Nanobody edits against a thioredoxin-type thiol-disulfide isomerase from the Solemya velum gill symbiont

Target sequence: MVLAALLLSPVAAAEPIEFEMEDIDGKQHKLSSYRGKWVLLNYWATWCGPCRQEMPDLDELHETNEDVVVLGINLEDASSRKLKMFREQYSISFPLLKSSADADGINGPIQKLPTSYLLSPDGEIAGYQVGTITREAIESYIDKQAK

Starting nanobody, numbered sequentially along the chain: EVQLVESGGGLVQPGGSLRLSCAASGRTDDINAMAWFRQAPGQEREFVAGIAVVLGRTLYADSVRGRFTNSRDNSKNTLYLQMNSLRAEDTAVYYCAALTPFIPLDSVEAEDFDYWGQGTLVTVSS

Predicted structure:
């Protein structure tokens, strides 16, 4: 017999997200060091066709919008050497962070790739997308928040 | 292509209840969010309730919070809206919408949805 105590989830005050991860060059990235900027966390893999298709748009977002940082979190057990070759092949300029094939995302399991989370300048999750995402969708949302 | 078909609208007394259904068909694997909007005569469409498909998170307009319950049957790709304690101001054509390029946690805009049903009329009148 399950008496579900409804855990009264308070309206969860959005909690700032924190992690520290190593990129494919061996550099450590602490998420709190990006406070003050919007952070797009993009979960991807080299074998994911739609991931590859969206990367030029994400790269343009990262390079041209000084209020936004893109961080690509690789969900596979690939070597840094393989990922560096991929970065060169696809001319990616944003940091590529290493994770593993079965790692959870910042908000639970990643069930489809690509999956992206947008963090506010305070480090709270502002929104997300399952499937490809565009520079336009992200910038449109951010512009609405500045108003 | 995604097709959305609403059903369950009708005439109901104030204080009554209705359950709306929205069946999705076609390329449903790409649907990341579904929502209900409504439009009364002479008004713009307004958000009623939404659900993020993968995460199951729901969002409600303040005007319906506590009275309406949004839910989805994953196996049938069907979105439901249980409407309780209906009021005259709930009279509107109710539309189902699906697929958005980005899912914000704080609000859902009509302009963000790619696919729409044709609507089902709900009339709340004594």
């Amino acid at each position: 017999m399950v008496l579900a105590a409804l855990l009264l989830s308070p309206v969860a005050a959005a909690e700032p997200i924190e992690f520290e991860m190593e990129d494919i060059d061996g550099k450590q990235h602490k998420l709190s060091s990006y406070r003050g900027k919007w952070v797009l966390l993009n979960y991807w893999a080299t074998w994911c066709g739609p991931c590859r298709q969206e990367m030029p748009d994400l790269d343009e977002l990262h390079e041209t919008n000084e209020d936004v940082v893109v961080l690509g979190i690789n969900l596979e057990d690939a070597s840094s050497r393989k990922l560096k070759m991929f970065r060169e092949q696809y001319s990616i300029s944003f940091p590529l962070l290493k994770s593993s094939a079965d790692a959870d995302g910042i908000n639970g399991p990643i069930q489809k790739l690509p999956t992206s989370y947008l963090l506010s300048p305070d480090g709270e999750i502002a929104g997300y997308q399952v499937g490809t995402i565009t520079r336009e969708a992200i910038e449109s949302y951010i512009d609405k928040q500045a108003k | 292509e995604v097709q959305l078909v609403e059903s369950g609208g009708g005439l109901v007394q104030p204080g009554g209840s209705l359950r709306l259904s929205c069946a999705a068909s076609g390329r449903t694997d790409d649907i990341n969010a579904m929502a209900w909007f409504r439009q009364a005569p002479g008004q713009e469409r307004e958000f009623v309730a939404g659900i993020a498909v993968v995460l199951g998170r729901t969002l409600y307009a303040d005007s319906v919070r506590g009275r309406f319950t949004n839910s989805r049957d994953n196996s049938k790709n069907t979105l439901y809206l249980q409407m309780n304690s209906l009021r005259a101001e709930d009279t509107a054509v109710y539309y189902c919408a699906a697929l958005t390029p980005f899912i914000p946690l704080d609000s859902v805009e009509a302009e963000d949805f790619d696919y729409w049903g044709q609507g089902t009329l709900v009339t709340v009148s004594s």

All structures and binding effects here are computed predictions, and nothing was measured experimentally.

Trial 1. The starting nanobody, the first reference, receives glutamate in place of Thr100, serine in place of Pro101, glutamine in place of Phe102 and methionine in place of Leu105, all in CDR3. Thr100 and Pro101 make backbone hydrogen bonds to target Gln129, Phe102 nestles among target Leu118, Gly127, Tyr128, Ile133, Ile138 and Tyr141, and Leu105 lies along target Ile125, Ala126 and Tyr128. The modelled interface deteriorates sharply, leaving no reliable pose. Polar glutamine probably suits that hydrophobic pocket poorly, though any of the edits could contribute.

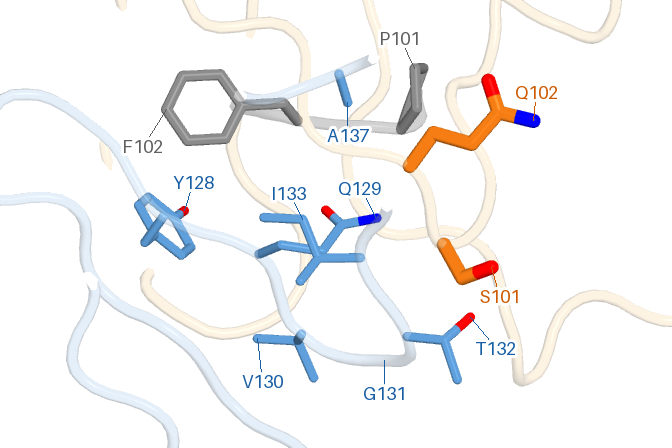
Gln102 and Ser101, laid onto the reference pose near target Tyr128, Gln129 and Ile133, with old side chains gray, new ones orange and target residues blue. In every panel, a dashed line is a polar contact in that particular model; the text counts only contacts that most of the models share.

Trial 2. The edits are valine in place of Ile103, which pairs backbones with target Tyr128 and rests against it, and glutamate in place of Asp106, which grazes target Tyr141. The variant is far inferior by the score and cannot be placed reliably. The contacts do not explain why such conservative edits cost so much.

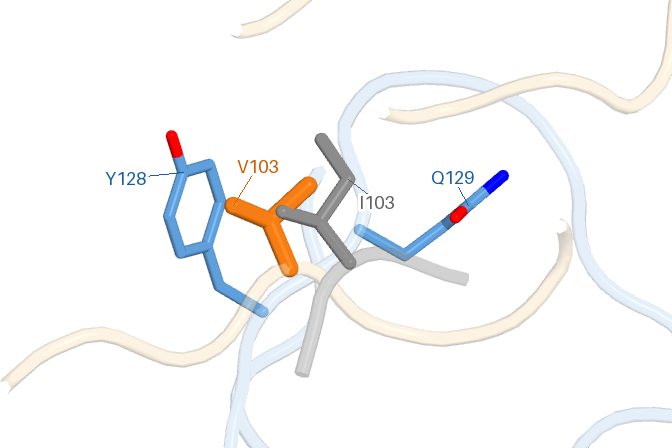
Valine in place of Ile103, beside target Tyr128 and Gln129.

Trial 3. Valine in place of Ile103 now comes with glycine in place of Pro101, which touches target Gln129 and Ala137. The modelled interface improves greatly, and this becomes the reference. The pose shifts: Val103 keeps its hold on target Tyr128, Gly101 makes little contact, and binder Asn32 trades target Gln129 for hydrogen bonds with Tyr128 and Val130. Glycine may let the loop settle differently, and valine is evidently tolerable in this setting.

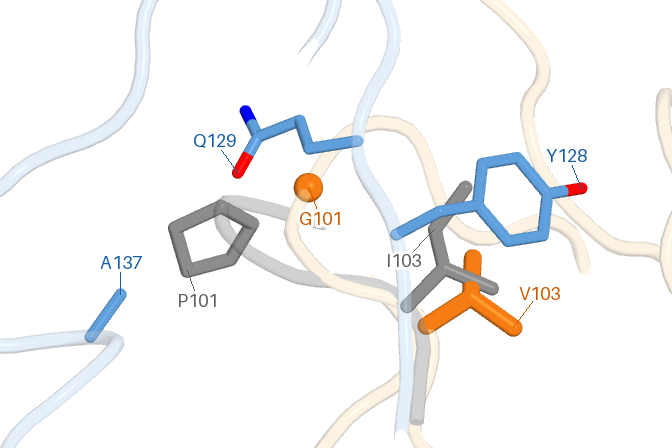
Val103 and Gly101, with target Tyr128, Gln129 and Ala137.

Trial 4. The nanobody takes proline in place of Ala52, a CDR2 residue against target Tyr128, and tyrosine in place of the pocket residue Phe102. The pair is predicted to impair binding severely. Pro52 still meets target Tyr128, while Tyr102 gains a hydrogen bond to the backbone of target Gly127 but loses Ile133. Binder Leu55 also leaves target Asn107 and Tyr128. The hydroxyl may misalign the ring, or proline may distort CDR2.

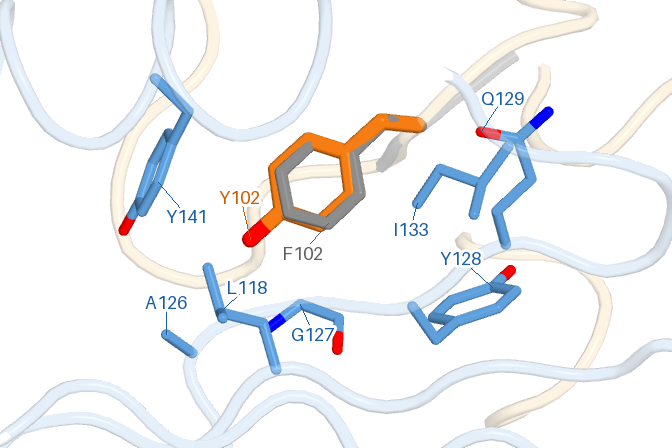
Tyrosine in place of Phe102, among target Leu118, Gly127, Ile133 and Tyr141.

Trial 5. Leucine in place of Ala52 and proline in place of Val103 alter residues that both touch target Tyr128. The modelled interface deteriorates badly, and no dependable pose emerges. Proline lacks an amide hydrogen, so it plausibly disrupts the backbone pairing at position 103.

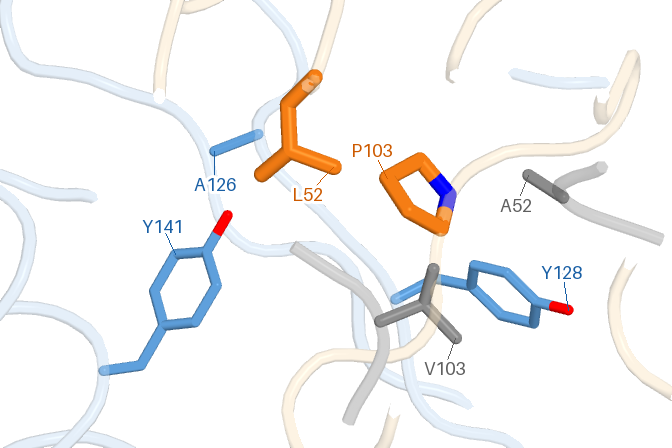
Pro103 and Leu52, with target Ala126, Tyr128 and Tyr141.

Trial 6. This trial puts phenylalanine in place of Ala52, next to target Tyr128, and threonine in place of Pro104, next to target Tyr141. By the score, the variant is about level with the reference, which stays. Both new residues keep those partners. Binder Asp106 gains a hydrogen bond to target Gln145, while binder Asp112 loses its salt bridge to target Lys144. Position 52 apparently has room for bulk.

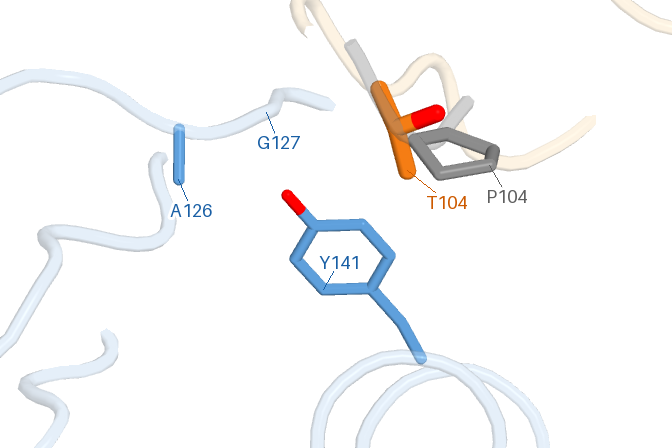
Threonine in place of Pro104, near target Ala126, Gly127 and Tyr141.

Trial 7. The edits are glycine in place of Asn32, which bonds to target Tyr128 and Val130 from CDR1, and alanine in place of Pro104, against target Tyr141. The variant is superior by the score and becomes the reference. Gly32 retains only the backbone bond to target Tyr128, and Ala104 still touches Tyr141. Binder Asp29, Val54 and Thr100 pick up target Lys112, Tyr117 and Gln129, respectively. Smaller, less constrained residues may let neighbouring parts of the loops settle closer.

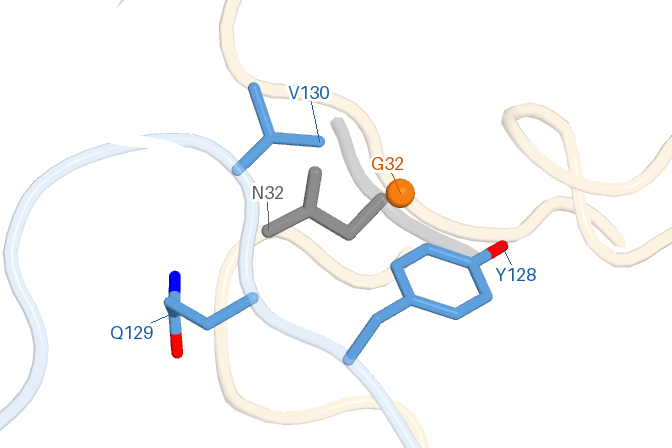
Glycine in place of Asn32, beside target Tyr128, Gln129 and Val130.

Trial 8. CDR2 receives asparagine in place of Val53 and tyrosine in place of Val54, and CDR3 leucine in place of Ala104 and tyrosine in place of Asp106. Both valines make backbone bonds to target Tyr128, with Val54 also against Tyr117. Ala104 touches target Tyr141, and Asp106 hydrogen-bonds to Tyr141 and Gln145. The set is predicted to impair binding heavily, and the pose becomes uncertain. Crowding or the loss of the aspartate's bonds could be responsible.

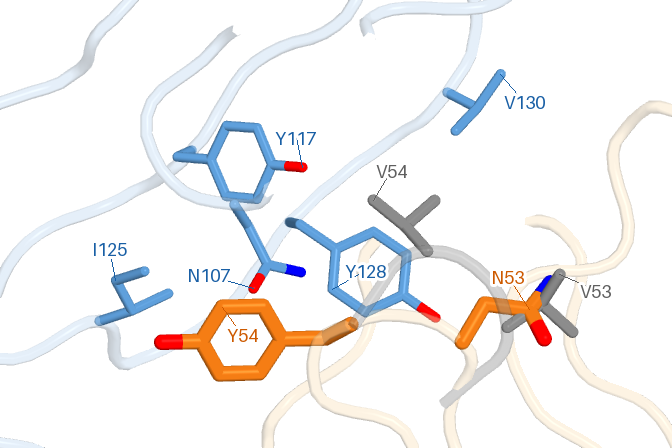
Tyr54 and Asn53, near target Asn107, Tyr117 and Tyr128.

Trial 9. Glutamine in place of Gly32 accompanies leucine in place of Thr100, where the old residues make backbone bonds to target Tyr128 and Gln129, respectively. The modelled interface deteriorates. Gln32 keeps its bond and reaches target Val130, but Leu100 only brushes Gln129, and binder Asp29 and Val54 lose target Lys112 and Tyr117. These losses may outweigh the added contact.

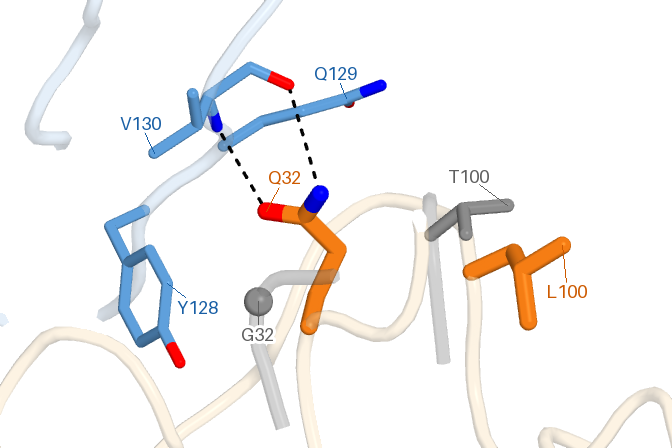
Gln32 and Leu100, with target Tyr128, Gln129 and Val130.

Trial 10. Glutamine in place of Gly32, at target Tyr128, is now paired with asparagine in place of Asp114, which has no lasting target contact. The result is inferior by the score. Gln32 again reaches target Val130, while binder Asp29 and Asp30 lose target Lys112 and Val54 loses target Tyr117. The recurring losses suggest that glutamine repositions CDR1 and CDR2, at a cost while their other residues stay the same.

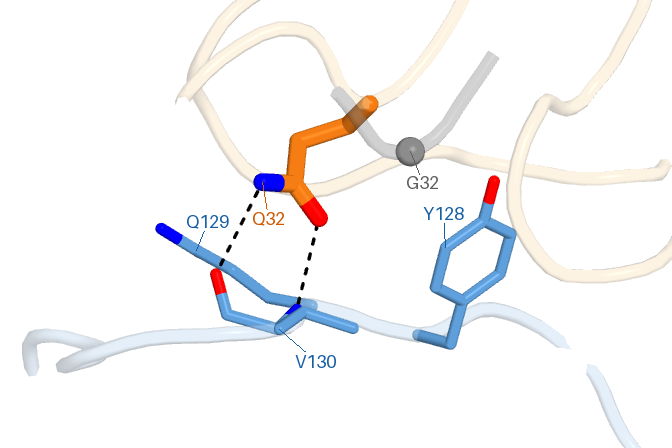
Glutamine in place of Gly32, beside target Tyr128 and Val130.

Trial 11. The variant carries serine in place of Val54, glutamine in place of Leu55, leucine in place of Val103 and alanine in place of Leu105. Together, the old residues cover target Asn107, Tyr117, Ile125, Ala126 and Tyr128. The modelled interface deteriorates drastically, with no trustworthy pose. Removing so much nonpolar surface from around target Ile125 and Tyr128 is a likely cause.

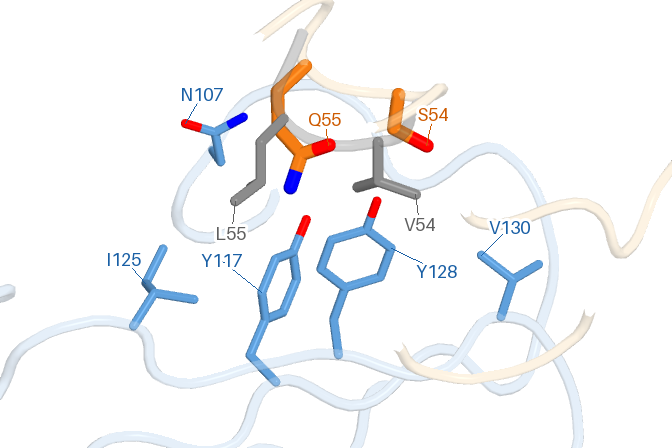
Ser54 and Gln55, laid onto the reference pose near target Tyr117, Ile125 and Tyr128.

Trial 12. The edits are glutamate in place of Asp30, phenylalanine in place of Val54, tyrosine in place of Leu55 and isoleucine in place of Phe102. Asp30 forms a salt bridge with target Lys112, the CDR2 pair lies against target Tyr128, and Phe102 fills the pocket. The variant is far inferior by the score. In a shifted pose, Glu30 loses the bridge, Phe54 moves to target Val130, Tyr55 hydrogen-bonds to target Tyr117, and Ile102 misses target Leu118 and Ile138. Isoleucine seems too short for the pocket, though the CDR2 rings may share the blame.

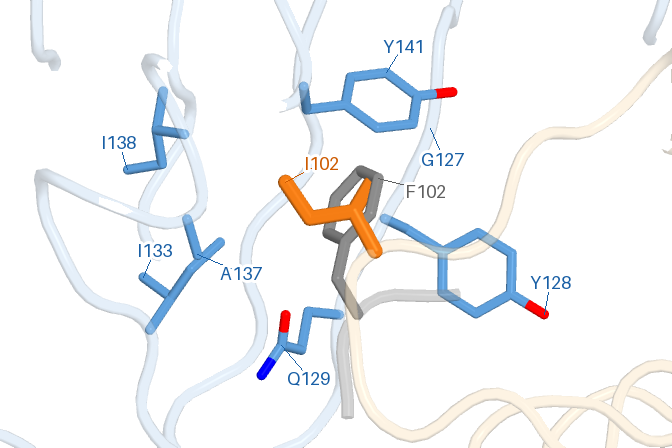
Isoleucine in place of Phe102, among target Tyr128, Ile133, Ile138 and Tyr141.

Trial 13. Methionine in place of Phe102 alters the pocket residue, and isoleucine in place of Asp106 alters the partner of target Tyr141 and Gln145. These edits are predicted to impair binding greatly, and no credible pose remains. Flexible methionine may be a poor substitute for a flat ring, and isoleucine cannot make the aspartate's hydrogen bonds.

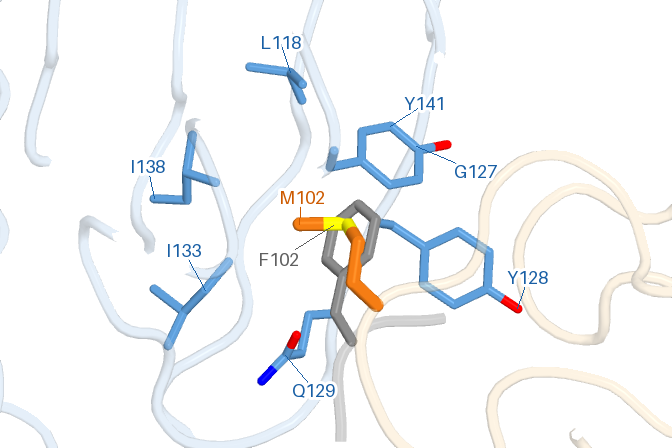
Methionine in place of Phe102, with target Leu118, Ile133, Ile138 and Tyr141.

Trial 14. This trial puts serine in place of Asp30, serine in place of Thr100, aspartate in place of Leu105 and glycine in place of Asp106. In order, the old residues engage target Lys112, Gln129, Ile125 with Ala126, and Tyr141 with Gln145. The modelled interface deteriorates steeply. Ser100 and Asp105 keep their backbone bonds, but the packing at 105 disappears, Gly106 has no stable contact and Ser30 forms no salt bridge. Backbone bonds alone appear insufficient.

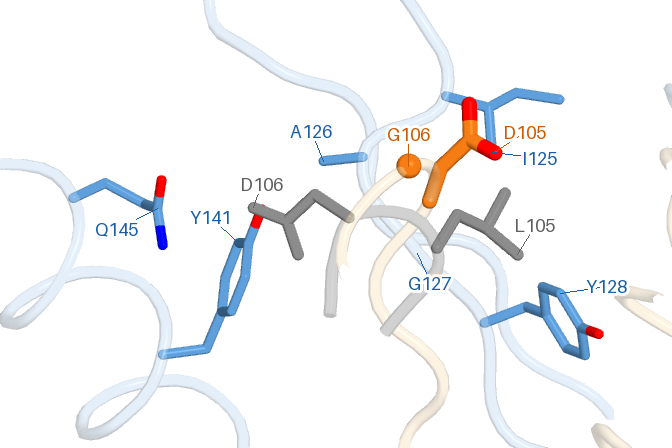
Asp105 and Gly106, near target Ile125, Ala126, Tyr141 and Gln145.

Trial 15. The nanobody takes serine in place of Phe102, in the pocket, and serine in place of Leu105, against target Ile125 and Ala126. It is far inferior by the score and finds no convincing pose. Small polar side chains probably leave both hydrophobic sites unfilled.

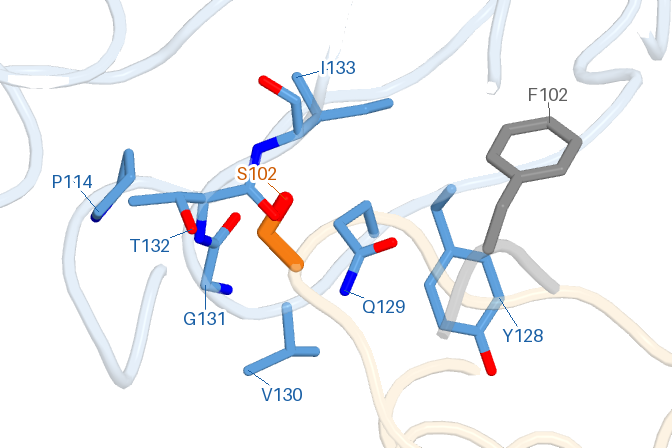
Serine in place of Phe102, laid onto the reference pose near target Tyr128 and Ile133.

Trial 16. The edits are glutamate in place of Asp30, asparagine in place of Gly32, leucine in place of Val54 and leucine in place of Ser107. Asp30 pairs with target Lys112, Gly32 and Val54 bond to target Tyr128, and Ser107 has no regular partner. Predicted binding is essentially unchanged, so the reference stands. Leu54 spans target Tyr117, Tyr128 and Val130, and Asn32 bonds to the Val130 backbone. Glu30 loses its salt bridge, and Leu107 just skims target Lys144. Gains and losses seem to cancel.

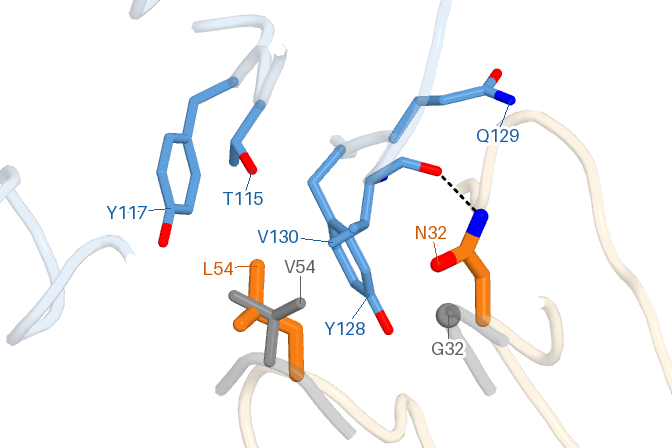
Leu54 and Asn32, with target Tyr117, Tyr128 and Val130.

Trial 17. Valine in place of Ala52 and isoleucine in place of Val53 alter neighbours of target Tyr128. Phenylalanine in place of Leu105 and glutamate in place of Asp106 alter the contacts with target Ile125, Ala126, Tyr141 and Gln145. The modelled interface deteriorates markedly. The pose shifts, Ile53 loses its backbone bond, Phe105 keeps target Ala126 but not Ile125, and Glu106 merely grazes target Leu8. Glutamate also featured in the large loss of trial 2, hinting that its extra length fits poorly.

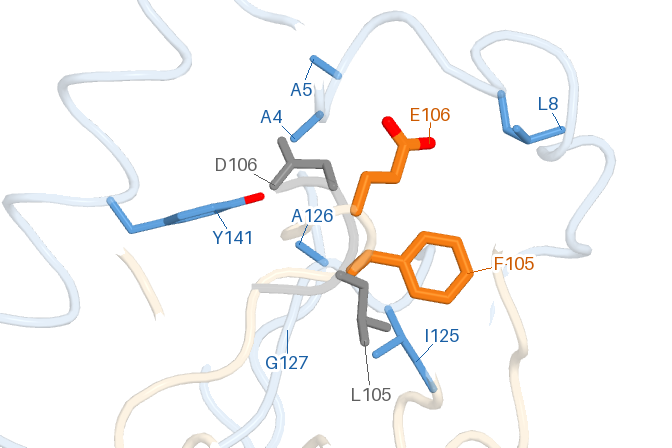
Phe105 and Glu106, with target Leu8, Ile125, Ala126 and Tyr141.

Trial 18. The variant has glutamine in place of Gly32, leucine in place of Val53, leucine in place of Val54 and isoleucine in place of Phe113. The first three old residues make backbone bonds to target Tyr128, while Phe113 has no persistent contact. The combination is predicted to improve binding and becomes the reference. Those bonds survive, Gln32 reaches target Val130, and Leu54 covers target Tyr117, Tyr128 and Val130. Binder Asp112 regains its salt bridge to target Lys144, though CDR1 loses target Lys112. Leucine's longer reach may preserve the Tyr117 contact lost alongside Gln32 in trials 9 and 10, but no edit is tested alone.

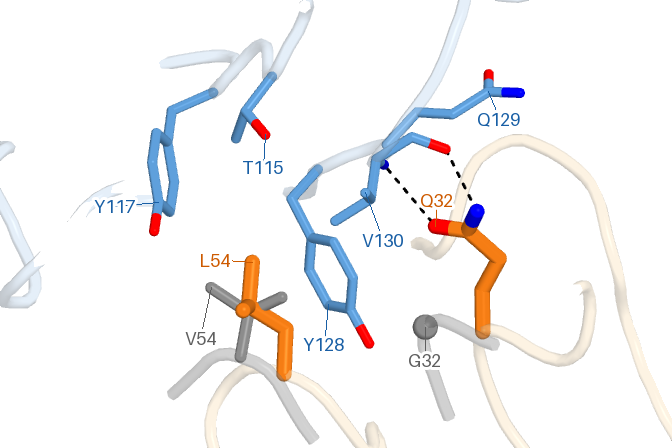
Leu54 and Gln32, with target Tyr117, Tyr128 and Val130.

The design from trial 18 is the best overall, far superior to the start by the score, with a confidently modelled interface. It carries Gln32, Leu53, Leu54, Gly101, Val103, Ala104 and Ile113, accumulated through trials 3, 7 and 18.

Final nanobody: EVQLVESGGGLVQPGGSLRLSCAASGRTDDIQAMAWFRQAPGQEREFVAGIALLLGRTLYADSVRGRFTNSRDNSKNTLYLQMNSLRAEDTAVYYCAALTGFVALDSVEAEDIDYWGQGTLVTVSS

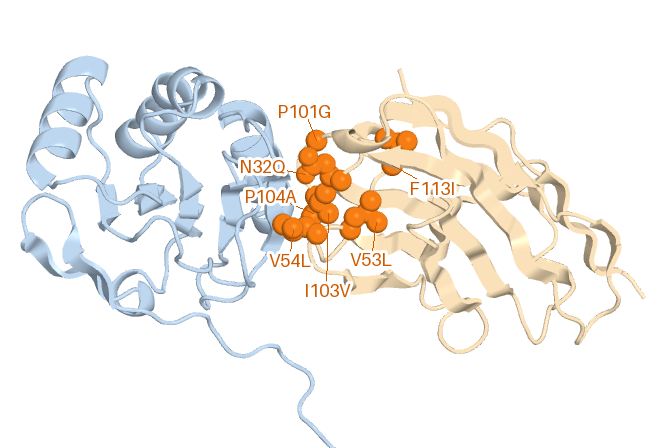
The final complex, with the target pale blue, the binder pale orange and side chains that differ from the start as orange spheres.

The predictions favor a binder that grips the target strand from Ala126 to Val130, with backbone hydrogen bonds to target Tyr128 from binder positions 32, 53, 54 and 103. In CDR3, they favor phenylalanine at 102 for the pocket lined by target Leu118, Ile133, Ile138 and Tyr141, leucine at 105 against target Ile125 and Ala126, and aspartate at 106 to bond with target Tyr141. Every replacement at these three positions accompanies a large predicted loss, although always with other edits.

Around this core, the models prefer glycine at 101, valine at 103 and a small residue at 104. Aliphatic side chains at 53 to 55 suit the surface around target Tyr117 and Tyr128, and glutamine at 32 is favored only in the combination containing Leu53 and Leu54. Binder Glu111 and Asp112 add salt bridges to target Lys144, whereas the bridge to target Lys112 appears dispensable. The predictions argue against proline at 103, polar or aromatic residues at 54 and 55, and giving up hydrophobic packing at 102 or 105.